# Fitting a Minibinder to a Prolyl Isomerase

A binding site built largely from loops poses a problem of chemical matching. Backbone groups and charged side chains lie beside small nonpolar patches, and a partner must cover those patches without stranding polar atoms away from water. Such was the site on the target here, a peptidyl-prolyl cis-trans isomerase from Gemmatimonas.

Target sequence: MPPTACIDTEYGTITLQLFAREAPLVVEAFTRLAQQGKYRNTTFHRVVPNFVVQDGDITNGTGDPEPFFSLRESWSRQRHGRGCLGLATAGPDTGGSQYYMCHSTQPHLDGGYTVFGRVVDGFDVMDRLVQGDMMLQVRVP

Starting minibinder, 73 residues: MEELTEEELKELQKIYKEFLEANPVKYSPEEIEEILKNKDVLKVLKYINKEYSGYLKKQKKKLEKGEIPRFPI

Here is the predicted structure of the unmutated complex.
């Protein structure tokens, strides 16, 4: 069964399906960080309307790259549609803890970023988020 | 987001078509046509080019060298 995760916010919960077969290393790191409580009380530090919601800076909350934490990625052939969950990176294999969810189709990200999951419930919650809102936690049921 | 001028739309569509054709994510001709018609998608690219001064021009140069461009988030 594909693993799931839940992002809890003040507006409700966003439920994710994680692509453990397609992006095993990214999914493992994401779920490990979530289970360790590293995503508790982080912020949605970048929200761009009709583009992405970005969060997961477990360091200082600014969205700066995490030079001490890097993931080795699998090259993803998944397309960025509404609700896609992607690893935020500055270049190939530079990903850390930060991720984004797409508001809508973002084809310019295709081929360049690892899609490691998708939103399956709580699209209305995702749509309500604004920059500076708090991510209370990520749960792995 | 700003409305696109006719010149900006044409340039964005040309760069985007080249990017989509070169992308290892394979698109059908129908998918490419739908993407190129989607003004919201093109407005996001214009936003990125504004935020990352001249980024679309840089990506065009990469395509001319046979490289697959990578857009910022």
């Amino acid at each position: 069964m594909p693993p799931t995760a839940c992002i809890d916010t003040e507006y409700g919960t966003i439920t994710l399906q994680l692509f453990a077969r397609e992006a095993p290393l990214v999914v493992e790191a994401f779920t490990r960080l979530a289970q360790q409580g590293k995503y508790r009380n982080t912020t949605f530090h970048r929200v761009v309307p009709n583009f992405v919601v970005q969060d997961g800076d477990i360091t200082n909350g600014t969205g700066d790259p995490e030079p001490f934490f890097s993931l080795r990625e699998s090259w993803s052939r998944q397309r960025h549609g509404r609700g896609c969950l992607g690893l935020a990176t500055a270049g190939p294999d530079t990903g850390g803890s930060q991720y984004y969810m797409c508001h809508s189709t973002q084809p310019h990200l295709d081929g360049g970023y690892t899609v490691f999951g998708r939103v399956v419930d709580g699209f209305d919650v995702m749509d309500r988020l604004v920059q500076g809102d708090m991510m209370l936690q990520v749960r792995v049921p | 987001m700003e409305e696109l001028t006719e010149e900006e739309l044409k340039e964005l569509q040309k760069i985007y078509k080249e990017f989509l054709e070169a992308n290892p994510v394979k698109y059908s001709p129908e998918e490419i046509e739908e993407i190129l018609k989607n003004k919201d998608v093109l407005k996001v690219l214009k936003y990125i080019n504004k935020e990352y001064s001249g980024y679309l021009k840089k990506q065009k140069k990469k395509l001319e060298k046979g490289e697959i461009p990578r857009f910022p988030i």

In the starting model, the binder's helices lay against target F51, P107 and H108. An early binder loop crossed target R79 and D110, while the C-terminal tail reached target Y113. All structures and binding outcomes described here were computed, and none was measured.

Each round mutated the baseline, meaning the best design up to that point. Mutations always refer to the binder.

## Round 1: R70A

R70A cut back a tail arginine that hydrogen-bonded to target T89 and the backbone of A90 and G112, and rested against G91, P92 and Y113. Predicted affinity was essentially unchanged, and the baseline stood. Alanine made no lasting target contact. The arginine's bonds may have only just repaid the cost of desolvating and ordering a long, charged side chain.

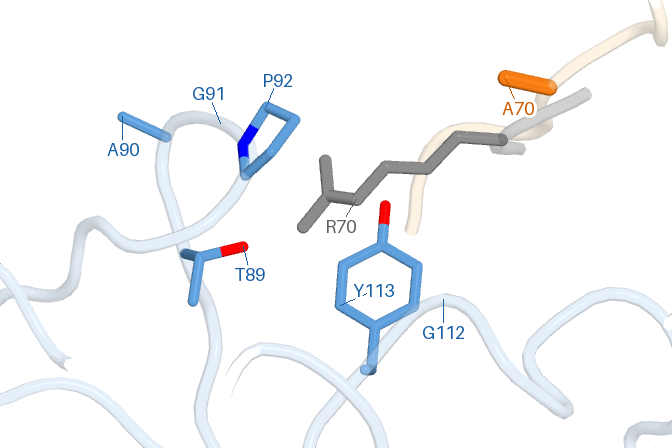
R70A is shown with the old side chain in gray, the new one in orange, and target T89, A90, G91, P92, G112 and Y113 in blue. The close-ups each come from a single predicted structure, whose polar contacts are dashed; the text goes by what most predictions agree on, which may be fewer bonds.

## Round 2: F19Y and V25P

F19Y added a hydroxyl to a ring lying against target H108, while V25P replaced a loop valine touching target R77, R79 and D110. Predicted affinity fell sharply, and the variant could not be placed reliably on the target. Proline may have distorted the loop, or the hydroxyl may have been hard to bury, but the effects could not be separated.

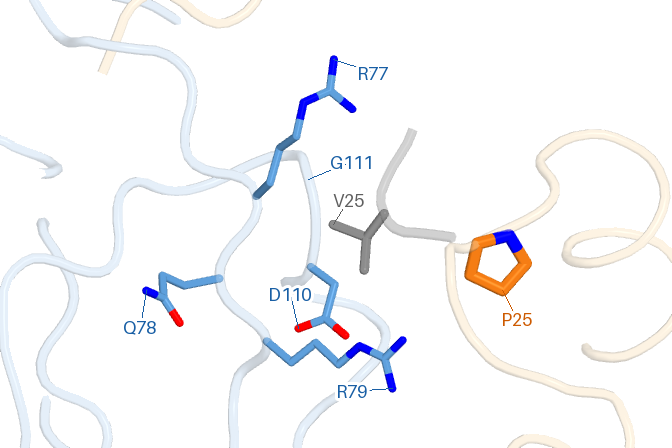
V25P appears near target R77, R79 and D110, with the variant laid onto the earlier design's pose.

## Round 3: Q59E and I68R

Q59E, in the fourth helix, and I68R, in the tail, put charges at positions that had no persistent target contact. The calculation favored the pair, and both entered the baseline. Binder E59 stayed off the interface, R68 grazed target G111 and G112, and binder F19 lost its contact with target H108. Charged residues may have suited these peripheral positions, although the contacts did not explain the gain or assign it to either mutation.

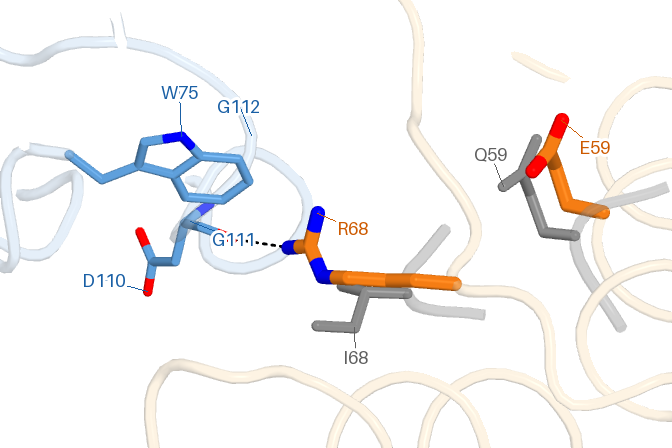
I68R and Q59E are shown with target W75, D110, G111 and G112.

## Round 4: V41Q

V41Q put a longer, polar side chain in place of a third-helix valine resting on target P107. Predicted affinity held about level, so valine stayed. Glutamine kept that contact and added a hydrogen bond to target H108, which perhaps merely replaced a bond to water.

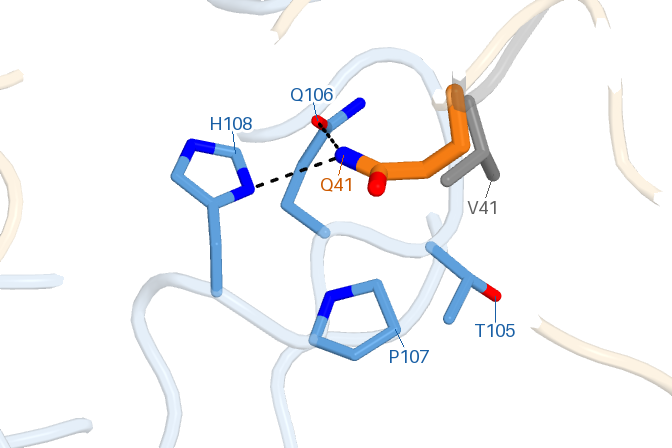
V41Q is drawn beside target T105, Q106, P107 and H108.

## Round 5: E31Y

E31Y replaced the second-helix glutamate that formed a salt bridge with target R79. The variant was a poorer predicted binder. Tyrosine only brushed target R79, T105 and P107, while binder F19 regained contact with target H108 and binder L45 lost it. The likeliest cause was the loss of a charge pair with little packing in return.

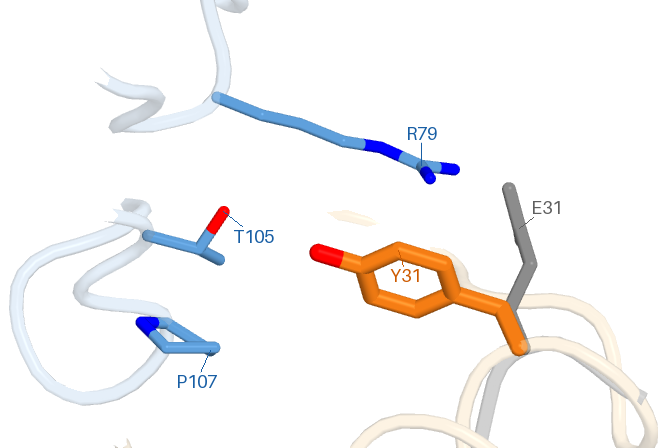
E31Y is shown near target R79, T105 and P107.

## Round 6: I35F

I35F introduced an aromatic ring where a second-helix isoleucine met target P107. The calculation had no clear preference, and the baseline was kept. Phenylalanine lay against the same proline, suggesting that either nonpolar shape could cover it.

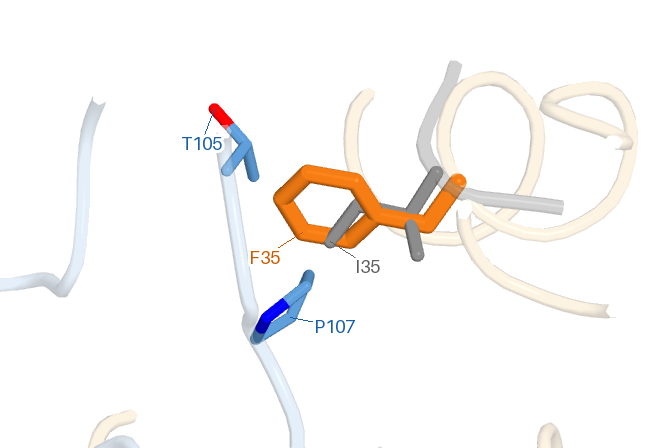
I35F appears beside target T105 and P107.

## Round 7: V44L

V44L lengthened by one carbon a third-helix side chain that sat against target F51. Predicted affinity was lower, and the model found no dependable binding arrangement. A tight space beside that ring would account for this, though there were no reliable contacts to confirm it.

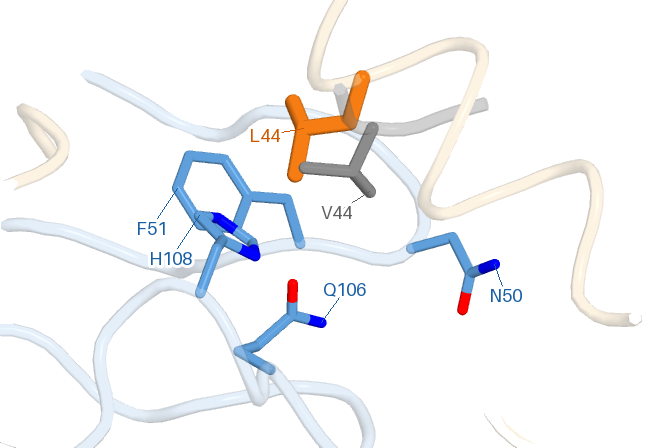
V44L is drawn with target N50, F51, Q106 and H108.

## Round 8: F71N

F71N exchanged a tail phenylalanine for a small amide. The old ring touched target H108, and its backbone hydrogen-bonded to target Y113. Predicted affinity scarcely moved, and the mutation was not adopted. Asparagine preserved both interactions and bonded to the backbone of target H108. Binder I73 gained a backbone bond to target Y113, while binder Y47 lost a bond to target R46. These changes may have offset the loss of the ring.

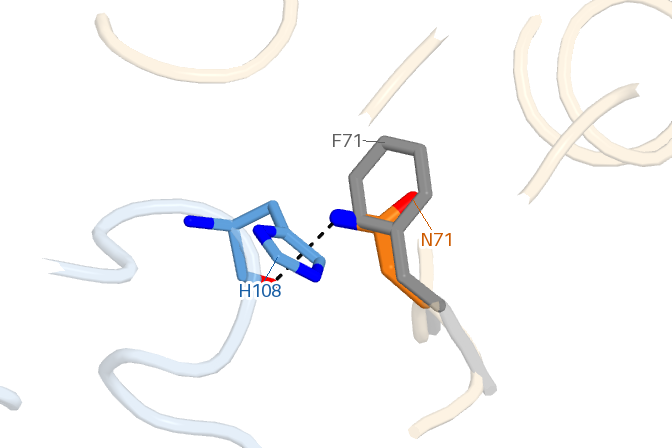
F71N is shown next to target H108.

## Round 9: V41H

V41H placed an imidazole ring where valine contacted target P107. Predicted affinity rose, and histidine joined the baseline. It kept the proline contact, leaned on target T105 and hydrogen-bonded to that residue's backbone. Since glutamine had also added a hydrogen bond here without benefit, the advantage probably lay in the fit of a flat, less flexible polar group.

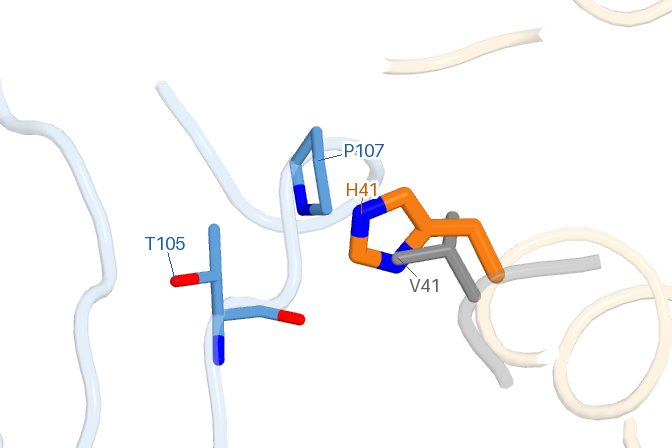
V41H appears with target T105 and P107.

## Round 10: S53P

S53P substituted proline for a loop serine that made no consistent contact with the target. By the model, this variant was more likely to bind, and it became the baseline. Proline also stayed clear of the target. Binder H41 shifted its packing from target T105 to H108, binder V44 lost contact with target H108, and binder I73 with target V52. These shifts offered no obvious explanation, but proline restricts backbone rotation and may have steadied a useful loop shape.

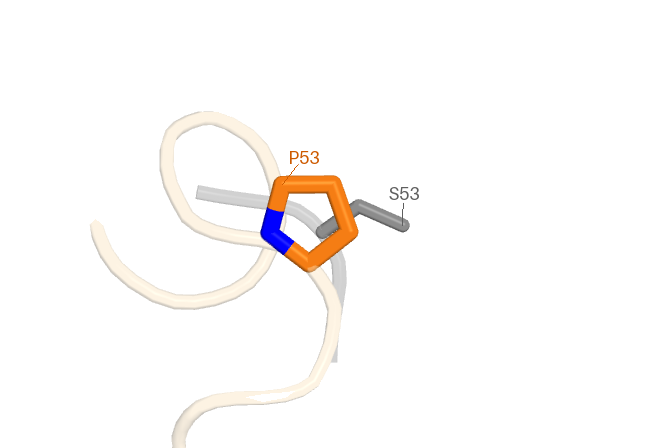
S53P is shown with no target residue close enough to be drawn.

## Round 11: V44S and R70L

V44S made the side chain against target F51 small and polar. R70L removed the arginine that bonded to target T89, A90 and G112 and touched Y113. The calculation strongly disfavored the pair. Serine only skimmed target N50 and F51, and leucine settled against target P92 and Y113. Binder R68 picked up target W75, while binder I73 lost its backbone bond to target Y113. Given the earlier tolerance of R70A, lost nonpolar packing at binder position 44 was a plausible cause, but it was not isolated.

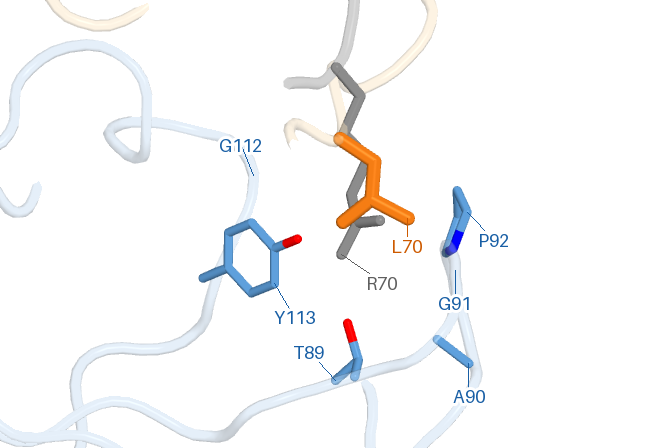
R70L is drawn among target T89, A90, G91, P92, G112 and Y113.

## Round 12: E31D and Y47V

E31D shortened the acid paired with target R79. Y47V removed a tyrosine that covered target V48 and F51 and hydrogen-bonded to target R46. Predicted affinity fell. Aspartate kept the salt bridge, but valine no longer held any target contact, making the missing ring the likelier cause. Binder E51 formed a new salt bridge with target R46, whereas the tail lost its bonds from R70 to target A90 and from I73 to target Y113.

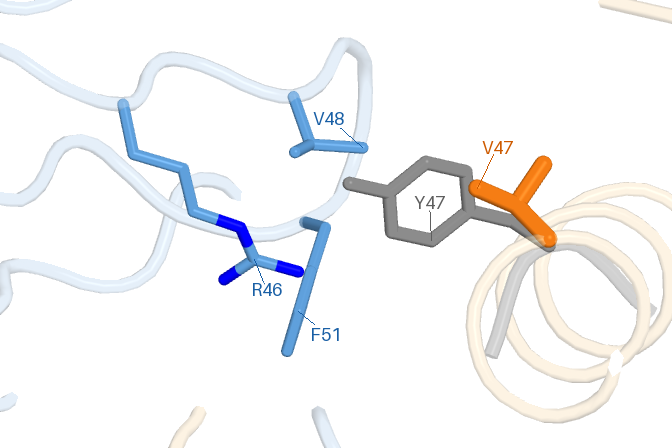
Y47V is shown with target R46, V48 and F51.

## Round 13: V44W and R70V

V44W put tryptophan in place of the valine on target F51, and R70V replaced the arginine contacting target T89, A90, G112 and Y113. The result was a far poorer predicted binder, with no trustworthy placement on the target. Crowding at binder position 44 would agree with the V44L result, though R70V may have contributed.

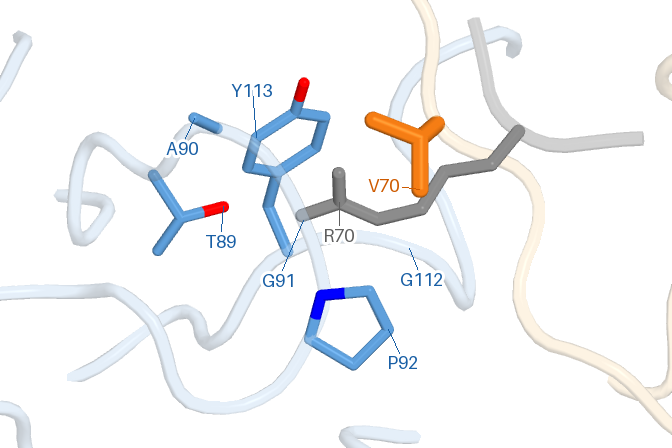
R70V appears with target T89, A90, G91, P92, G112 and Y113.

## Round 14: R68Q

R68Q removed the charge from a tail residue that by now hydrogen-bonded to the backbone of target G111. Predicted affinity remained much the same, and arginine was retained. Glutamine bonded to target R72 instead, so one peripheral polar contact apparently served as well as another.

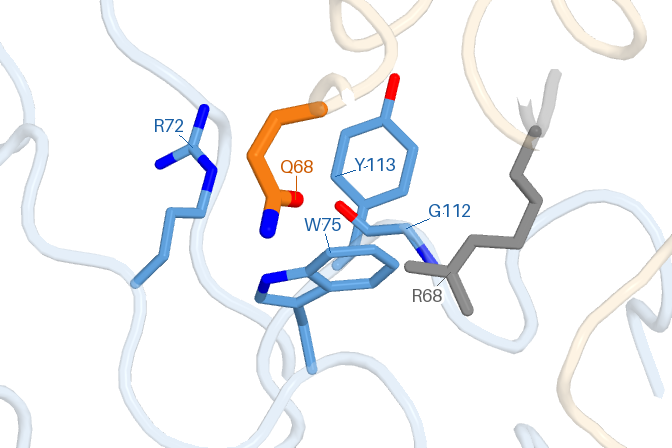
R68Q is shown near target R72, W75, G112 and Y113, with the old binder laid onto the new pose.

## Round 15: R70K

R70K kept the positive charge of the arginine that bonded to target T89, A90 and G112 and lay on Y113. This mutation was disfavored by the calculation. Lysine still bonded to the target G112 backbone and packed against G112 and Y113, but lost the other bonds. Unlike alanine, it may have paid to desolvate a charge without recovering arginine's bonding. Alanine had, however, been tested on an earlier baseline.

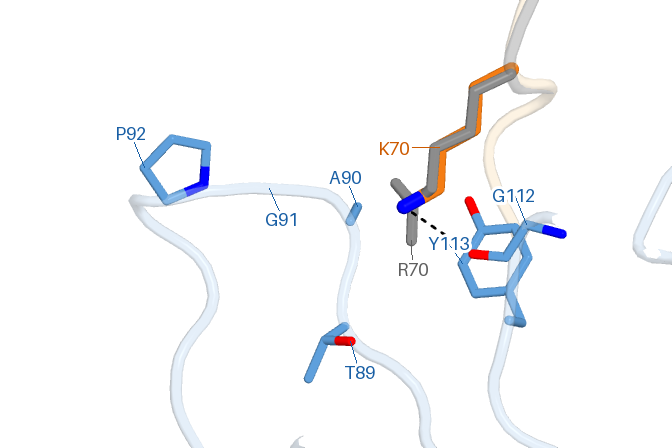
R70K is drawn beside target T89, A90, G91, P92, G112 and Y113.

## Round 16: F19W and R70W

F19W enlarged a ring that again touched target H108, while R70W replaced the arginine engaging target T89, A90, G112 and Y113. The model judged the variant less likely to bind. Binder W19 spanned target P107 and H108, binder W70 lay along target A90, G91 and Y113, and binder I73 reached target F51. Either bulky ring may have fitted awkwardly, and W70 may have covered polar groups without bonding to them.

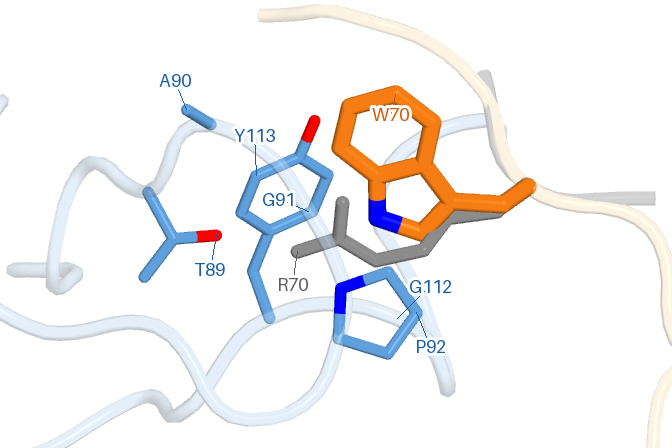
R70W is shown among target T89, A90, G91, P92, G112 and Y113.

## Round 17: H41F and F71L

H41F made the ring against target P107 and H108 nonpolar. F71L replaced the phenylalanine that touched target H108 and bonded through its backbone to target Y113. Predicted affinity was much lower, although both new residues kept those contacts. Binder F19 lost target H108, binder I73 traded target L109 for V52 and A88, and binder R68 gained target W75. The contacts did not explain so large a drop. Histidine's polarity may have mattered, but neither mutation was tested alone.

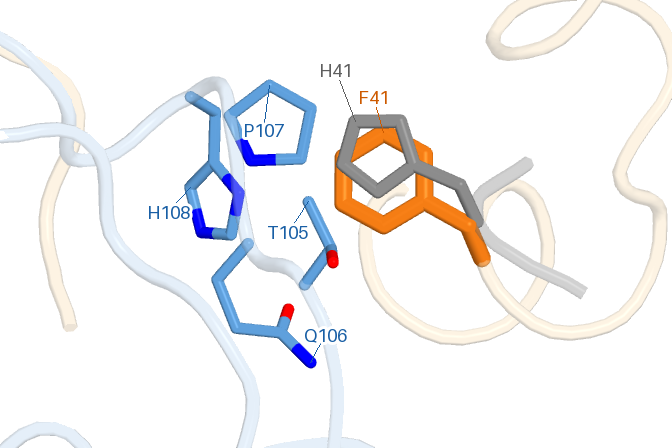
H41F appears beside target T105, Q106, P107 and H108.

## The resulting design

The best design was the baseline established in round 10, carrying V41H, S53P, Q59E and I68R. Its predicted affinity was far higher than that of the start, and its interface was modelled with moderate confidence.

Final sequence: MEELTEEELKELQKIYKEFLEANPVKYSPEEIEEILKNKDHLKVLKYINKEYPGYLKKEKKKLEKGERPRFPI

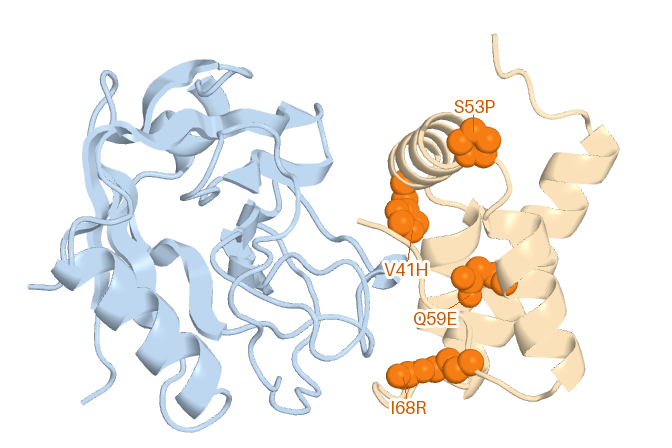
The final complex is shown with the target in pale blue, the binder in pale orange, and side chains that differ from the start as orange spheres.

## What this target wants from a binder

The predictions favored close packing around target F51, P107 and H108, supplied by binder Y16, F19, I35, H41, V44, L45, Y47, I48 and F71. Among the variants tried, they preferred histidine at binder position 41, a compact nonpolar valine at 44 and, on the evidence of a paired mutation, tyrosine at 47. Position 35 accepted another hydrophobe, and 71 accepted asparagine.

At the polar edge, the calculation favored an acid at binder position 31 facing target R79, with binder N23, V25 and Y27 lying over target D110. In the tail, binder F71 and I73 bonded through their backbones to target Y113. Binder position 70 suited arginine, though alanine did as well in the starting design, and 68 took arginine or glutamine. Away from the interface, proline was favored at binder position 53.

By these predictions, the changes to avoid were resizing binder V44, removing the charge at 31 and putting lysine at 70. Proline at 25, larger rings at 19, bulkier hydrophobes at 70, and H41F with F71L also warranted caution, though each appeared only in a disfavored pair.